Reading a nanobody interface with a Micromonospora DUF552 protein

The starting design is a 125-residue nanobody that rests its CDR2 and CDR3 loops against a DUF552 domain-containing protein from Micromonospora. The target sequence used here may represent just one domain of that protein.

Target sequence: MRVSPLEYQTATIDIVEALKQGRVVSIDFSAMQAYEAARLADFCNGLAVISGSWIFRMAENVIVITRES

Starting nanobody: QVQLVESGGGLVQTGGSLRLSCAASGRTSSIYNMGWFRQAPGKEREFVSSINLRRGITFYANSVKGRFTISRDNAKNTVYLQMNSLKAEDTAVYYCAANPREFTLSALASDYDYWGQGTQVTVSS

Predicted structure:
């Protein structure tokens, strides 16, 4: 699943739902304002900790989140 | 306070193999990831591979997948890059890098705090 979000809150909902379904999520932050991208990046880091997910940073504005199991 | 020293570079023919080593010393308990970047003359430094030292999760650039293998020996604080099926375009200075990021493997050089001085790999035809 690939997402290119504009706003933090809708992005968090979509990311969580995709991970619950066992999907690999690719996130491109490049269209977000810097402060919203930073919030979303922090959210993804916290999500990785609690959900057993792993993050691969592919580029400055692109990450991939996948569940470990 | 972390020092990285690369070794194993050299001259090899196309199709050949080399194994690079990177030994870490100093406050090695503060690093979670180690990896390799390379820089050819006239080009920007590019990501090759990285490994998380705690869980062994690996990350590879597409250009090296299937040919290069990163591995770790935590008892020696050392990572290795096994380079097989070498091509002329693999010619570069190879740099070891490390960072303290717990749950992320990064292809961005700016995410790495510690760097070695590099080892030259030259692939001749």
């Amino acid at each position: 699943m690939r997402v290119s979000p504009l706003e933090y809150q809708t992005a968090t909902i979509d990311i969580v739902e995709a991970l619950k379904q066992g999907r690999v999520v690719s996130i491109d932050f490049s269209a977000m304002q810097a402060y919203e991208a930073a919030r979303l990046a922090d959210f993804c880091n916290g999500l990785a900790v609690i959900s057993g997910s792993w993050i691969f940073r592919m580029a400055e504005n692109v990450i991939v989140i996948t569940r470990e199991s | 306070q972390v020092q990285l020293v690369e070794s194993g570079g050299g001259l090899v023919q196309t199709g050949g193999s080399l194994r690079l080593s990177c030994a870490a010393s100093g406050r090695t308990s503060s690093i979670y990831n180690m990896g390799w970047f390379r820089q050819a003359p006239g080009k920007e430094r590019e990501f090759v591979s990285s490994i998380n030292l705690r869980r062994g999760i690996t990350f590879y650039a597409n250009s090296v997948k299937g040919r290069f293998t990163i591995s770790r020996d935590n008892a020696k604080n050392t990572v290795y890059l096994q380079m097989n099926s070498l091509k002329a375009e693999d010619t570069a200075v190879y740099y070891c890098a490390a960072n303290p990021r717990e749950f992320t493997l990064s292809a961005l050089a700016s995410d790495y705090d510690y760097w070695g001085q590099g080892t030259q790999v030259t692939v001749s035809s």

Residues are numbered sequentially along each chain, without an antibody numbering scheme. Every structure and every effect on binding described here is a computer prediction, and none has been measured.

CDR3 runs alongside a target strand that spans S53 to A59. Binder F103, L105 and A107 form backbone hydrogen bonds with the strand at I55 and R57, and binder D111 makes a salt bridge with R57. From CDR2, N52, R55, I57 and F59 cover target W54, F56 and M58, while R55 also pairs with target E68. Each step mutates the baseline, meaning the best design so far.

What happens when CDR2 gains a negative charge through I57D? Predicted binding is greatly reduced. The isoleucine lies against target W54 and F56, whereas the aspartate variant has no reliable placement on the target. A carboxylate is costly to remove from water, and these aromatic rings probably offer little in return. The baseline keeps I57.

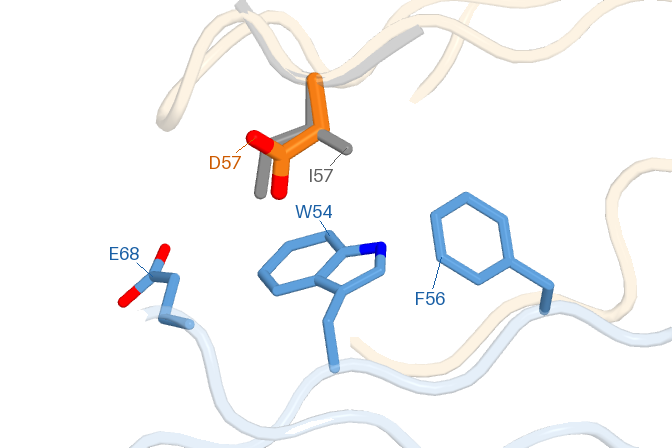
I57D is overlaid on the baseline pose near target W54, F56 and E68, with the old side chain in gray, the new one in orange and target residues in blue. Dashes in these pictures mark polar contacts in a single prediction; a bond that most other predictions lack is treated as absent in the text.

How does an aromatic ring fare nearby in CDR2, with N52F? It is predicted to be very damaging. Binder N52 touches target W54, and with phenylalanine the complex cannot be modelled with confidence. Aromatic rings can stack well, but they need room, which this position may lack. The mutation is dropped.

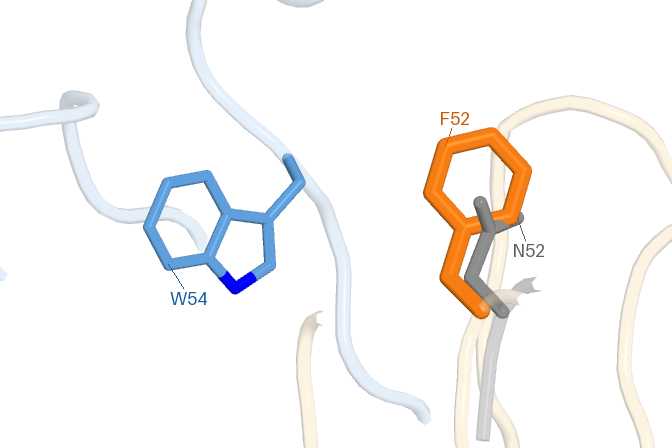
N52F is shown beside target W54.

What does a ring do in CDR3, with L108F? It is predicted to weaken binding sharply. The leucine meets target R57, A59 and E60, where the strand runs into a loop. No dependable pose emerges for the variant, so it is only an inference that the larger, flatter side chain fits poorly here. L108 stays.

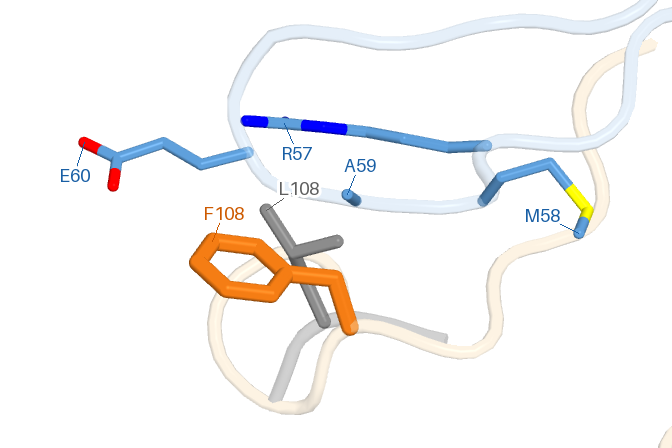
L108F is shown with target R57, M58, A59 and E60.

And what of L105Y, in the middle of the paired stretch of CDR3? Predicted binding falls steeply. Binder L105 hydrogen-bonds through its backbone to target I55 and R57 and leans its side chain on F56. Tyrosine has the same backbone groups, yet the variant finds no convincing position. Its bulk may hold the two backbones apart, and the leucine is retained.

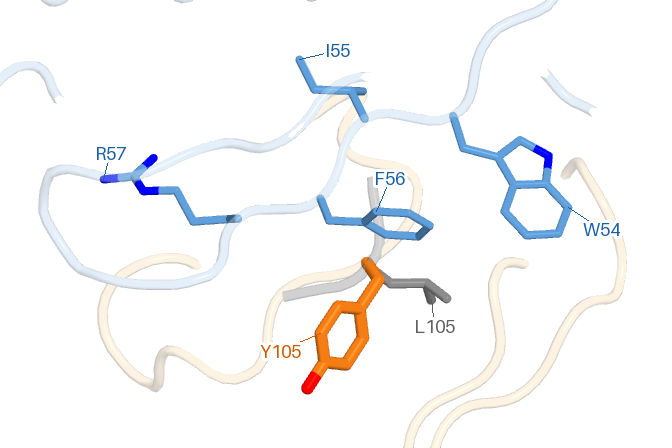
L105Y appears alongside target W54, I55, F56 and R57.

What follows from removing a methyl group in CDR3, with T104S? Predicted binding is reduced, though less severely than in the preceding steps. Threonine rests against target I55, while the placement of the serine variant is uncertain. Because serine preserves the hydroxyl, lost nonpolar contact is a plausible cause. The starting design remains the baseline.

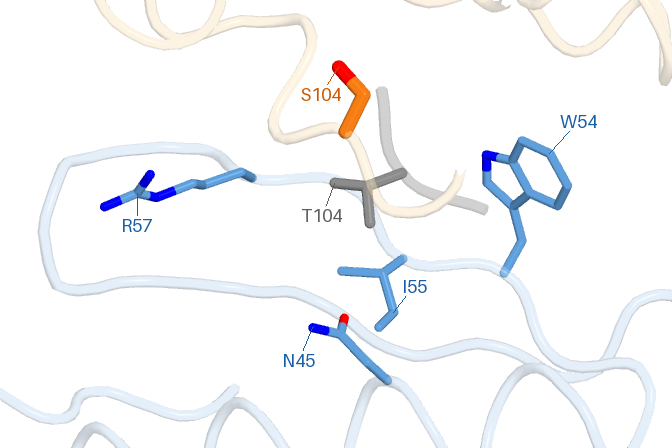
T104S is overlaid on the baseline pose among target N45, W54, I55 and R57.

How does the neighboring position respond to a smaller side chain, with F103V? Predicted binding is improved. Phenylalanine contacts V49 on a target helix and forms a backbone hydrogen bond with target I55. Valine keeps both interactions and also meets A48 on the same helix. A compact hydrophobic group may settle more closely here, and valine's branching near the backbone tends to favor the extended shape needed for strand pairing. F103V enters the baseline.

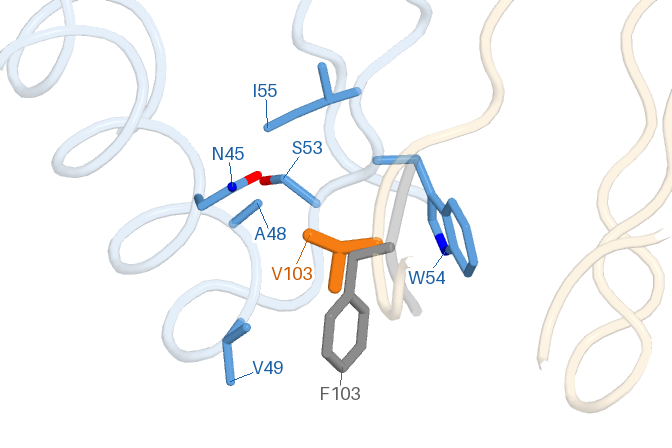
F103V is shown with target N45, A48, V49, S53, W54 and I55.

What does valine do in place of a CDR2 arginine, with R55V? It is predicted to be strongly damaging. Binder R55 lies along target W54 and forms a salt bridge with E68. Valine still touches W54 but has no charge to offer E68. That points to the salt bridge as a valuable part of the arginine's contribution, and the baseline keeps R55.

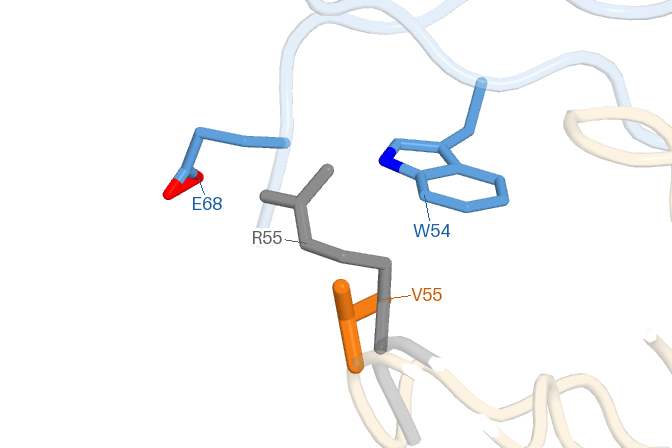
R55V appears with target W54 and E68.

How about S106N, which enlarges a polar side chain in CDR3? Predicted binding is much reduced. The serine only grazes target R57, yet the asparagine variant cannot be placed reliably. Direct contacts do not explain the result. Since this position lies between binder L105 and A107, both bonded to the target backbone, an effect on loop shape is possible. Serine is kept.

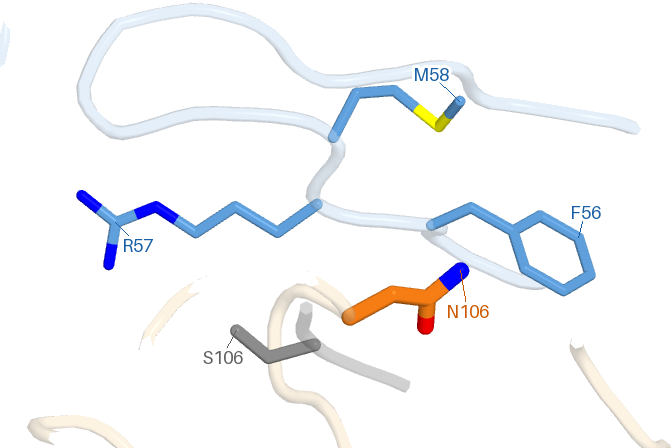
S106N is overlaid on the baseline pose beside target F56, R57 and M58.

What if binder position 55 takes a somewhat larger hydrophobic residue than valine, with R55I? This too is predicted to weaken binding greatly. The arginine's contacts with target W54 and E68 give way to an uncertain pose. Isoleucine cannot form a salt bridge, and its extra carbon apparently does not compensate. The baseline is unaltered.

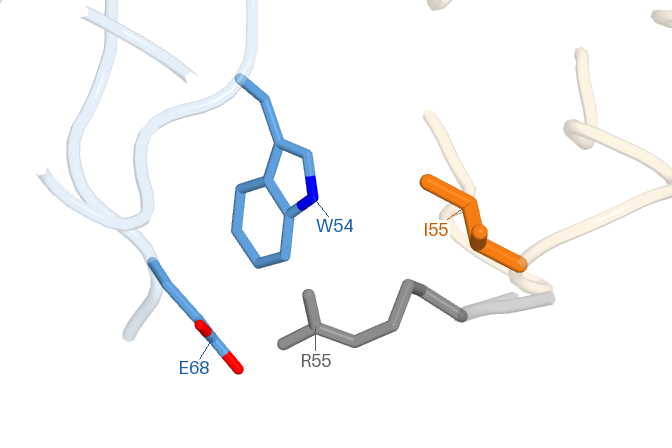
R55I is shown next to target W54 and E68.

What comes of trading a CDR2 ring for valine, with F59V? The mutation is predicted to be damaging. Phenylalanine covers target F56 and M58, whereas valine touches W54 and F56. The surroundings shift too: binder F47 and A107 gain contact with target F56 as binder I57 and L105 lose it, and binder R55 gains a hydrogen bond to the backbone of target G52. These new interactions seem not to repay the loss of the original packing, so F59 stays.

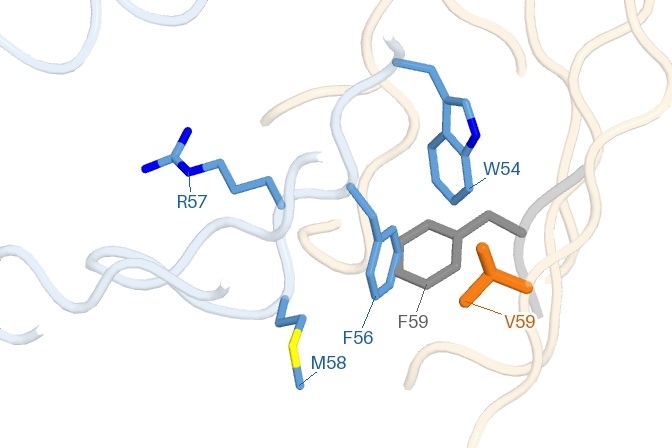
F59V is shown among target W54, F56, R57 and M58.

What is the effect of D111N, which removes a CDR3 charge while nearly preserving shape? Predicted binding is sharply reduced. The aspartate forms a salt bridge with target R57, and the neutral variant yields no trustworthy model of the complex. With so little difference in size, the missing charge is the likeliest explanation. D111 is retained.

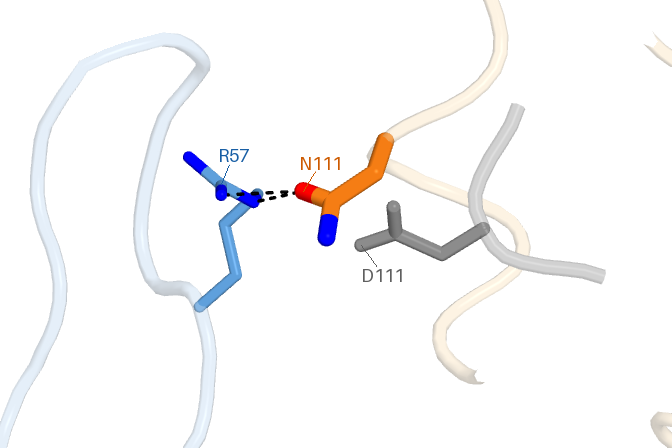
D111N appears beside target R57.

How does trimming one carbon in CDR2 turn out, with I57V? It is predicted to be advantageous. In the current baseline, the isoleucine touches target E68 as well as W54 and F56. Valine keeps the aromatic contacts and no longer reaches the glutamate. Taken with I57D, this suggests that the site suits a nonpolar group short enough to avoid crowding E68. I57V joins F103V in the baseline.

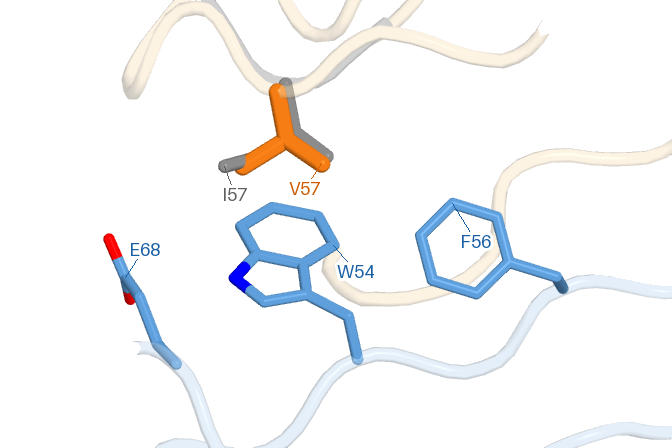
I57V is shown with target W54, F56 and E68.

What happens when the CDR2 arginine becomes a polar aromatic residue, with R55Y? The change is predicted to be highly damaging. Tyrosine could in principle stack on target W54 and donate a hydrogen bond to E68, the arginine's partners, but no credible bound arrangement appears. Valine, isoleucine and tyrosine all lack a positive charge, which supports the salt bridge explanation. Arginine remains.

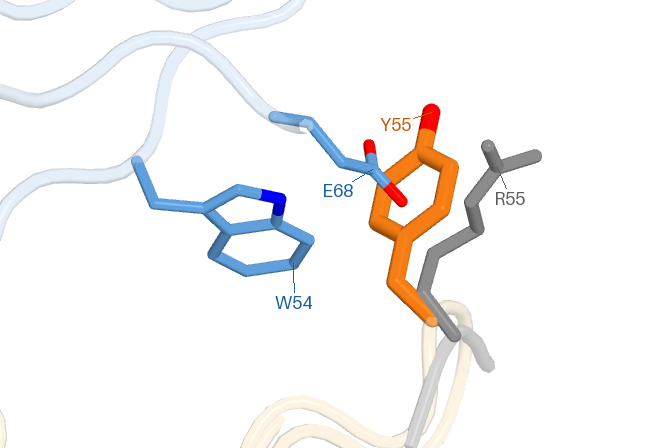
R55Y is overlaid on the baseline pose near target W54 and E68.

What does a larger, fully nonpolar side chain do in CDR3, with T104L? It is predicted to strengthen binding. Leucine sits against target I55 as threonine does, and elsewhere binder R101 is no longer close to the similarly charged target R57. Better hydrophobic coverage of I55 would fit both this result and that of T104S, and reduced repulsion may also contribute. T104L is carried forward with I57V and F103V.

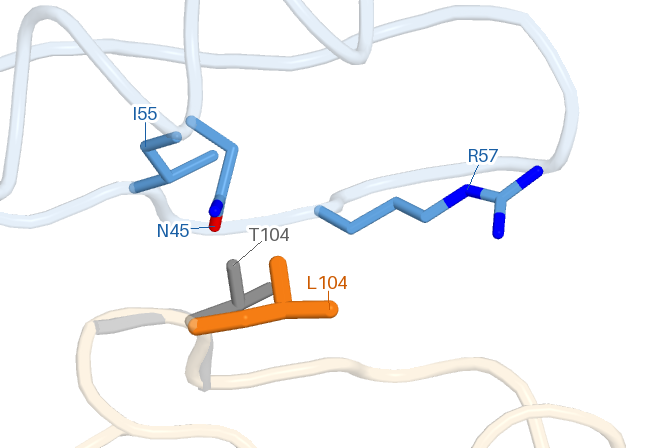
T104L appears with target N45, I55 and R57.

How does histidine fare against the target helix, with V103H? Predicted binding is greatly reduced. In this baseline, valine contacts target A48, V49 and I55. Histidine keeps the helix contacts and the backbone bond to I55, exchanges packing against I55 for W54, and adds a hydrogen bond to the backbone of target S53. The new bond may not cover the cost of burying a larger, polar ring, so valine is kept.

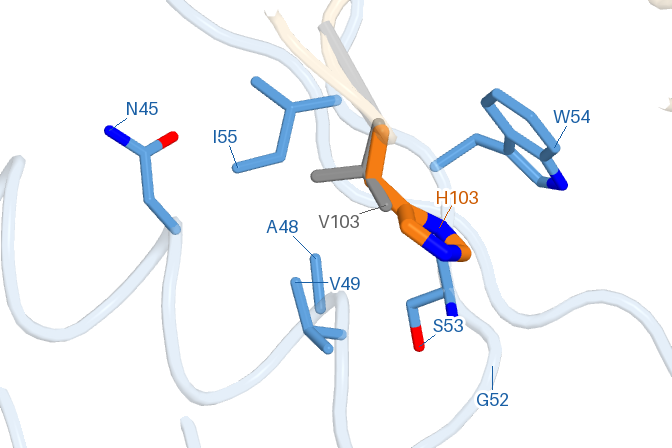
V103H is shown among target N45, A48, V49, G52, S53, W54 and I55.

What about E102D, which shortens a CDR3 side chain and keeps its charge? It is predicted to weaken binding markedly. Glutamate and aspartate both make only glancing contact with target W54, so the interface contacts leave this outcome unexplained. The baseline keeps E102.

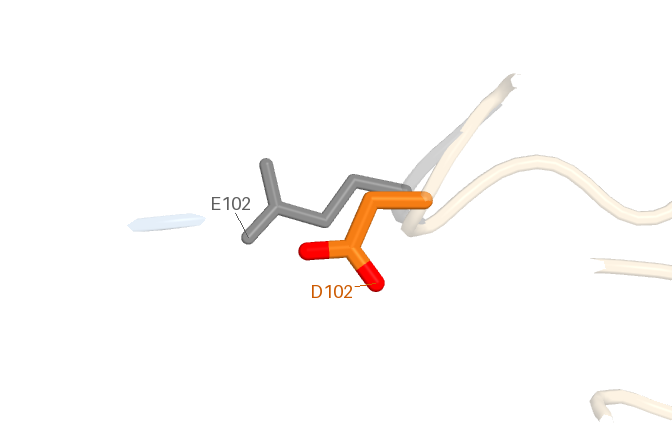
E102D is shown with no target residue near enough to be drawn.

What does a smaller, more polar residue do at the end of the target strand, with L108T? Predicted binding is reduced. Leucine sits against target R57, A59 and E60, all of which threonine merely brushes. Together with L108F, this suggests a preferred size, with threonine too short and phenylalanine too bulky. Leucine stays.

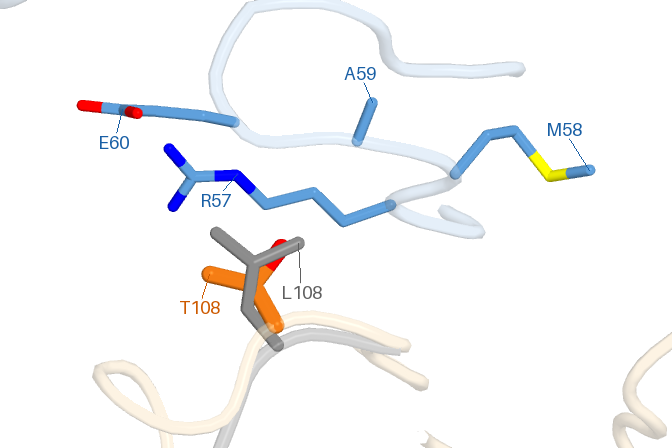
L108T appears alongside target R57, M58, A59 and E60.

How does CDR2 respond to an added positive charge, with N52K? The mutation is predicted to be severely damaging. Asparagine contacts target W54, while the lysine variant has no well-defined position on the target. Lysine and phenylalanine differ chemically but are both larger than asparagine, so limited space could account for both results. N52 is retained.

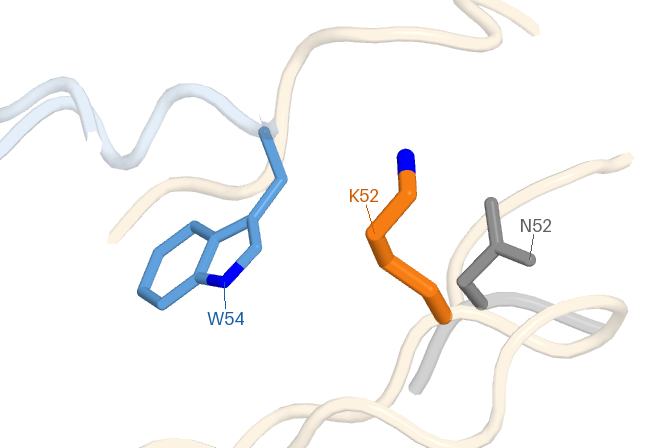
N52K is shown beside target W54.

The best design overall carries I57V/F103V/T104L. Its predicted binding is greatly improved over the start, although confidence in the modelled interface is only moderate.

Final nanobody: QVQLVESGGGLVQTGGSLRLSCAASGRTSSIYNMGWFRQAPGKEREFVSSINLRRGVTFYANSVKGRFTISRDNAKNTVYLQMNSLKAEDTAVYYCAANPREVLLSALASDYDYWGQGTQVTVSS

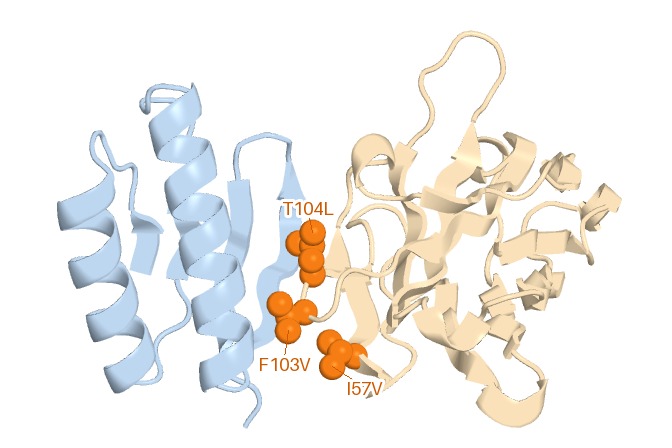
The whole final complex is shown with the target in pale blue, the binder in pale orange and the side chains of I57V/F103V/T104L as orange spheres.

What, then, does this target want from a binder? The predictions favor a CDR3 that pairs with the target backbone at I55 and R57 through binder positions 103, 105 and 107. Around that pairing they favor nonpolar side chains of fitting size: valine at 103 against target A48 and V49, and leucines at 104 against I55, at 105 against W54 and F56, and at 108 near A59. In CDR2, they favor covering target W54, F56 and M58 with a small asparagine at 52, a compact valine at 57 and an aromatic ring at 59. They also favor complementary charges, with binder R55 meeting target E68 and binder D111 meeting target R57.

The same predictions argue against removing either salt bridge, placing a negative charge at binder position 57, enlarging 52, putting rings at 103, 105 or 108, or shrinking 59, 104 or 108. They also favor keeping binder E102 and S106, where even modest mutations are predicted to be very damaging despite little contact with the target.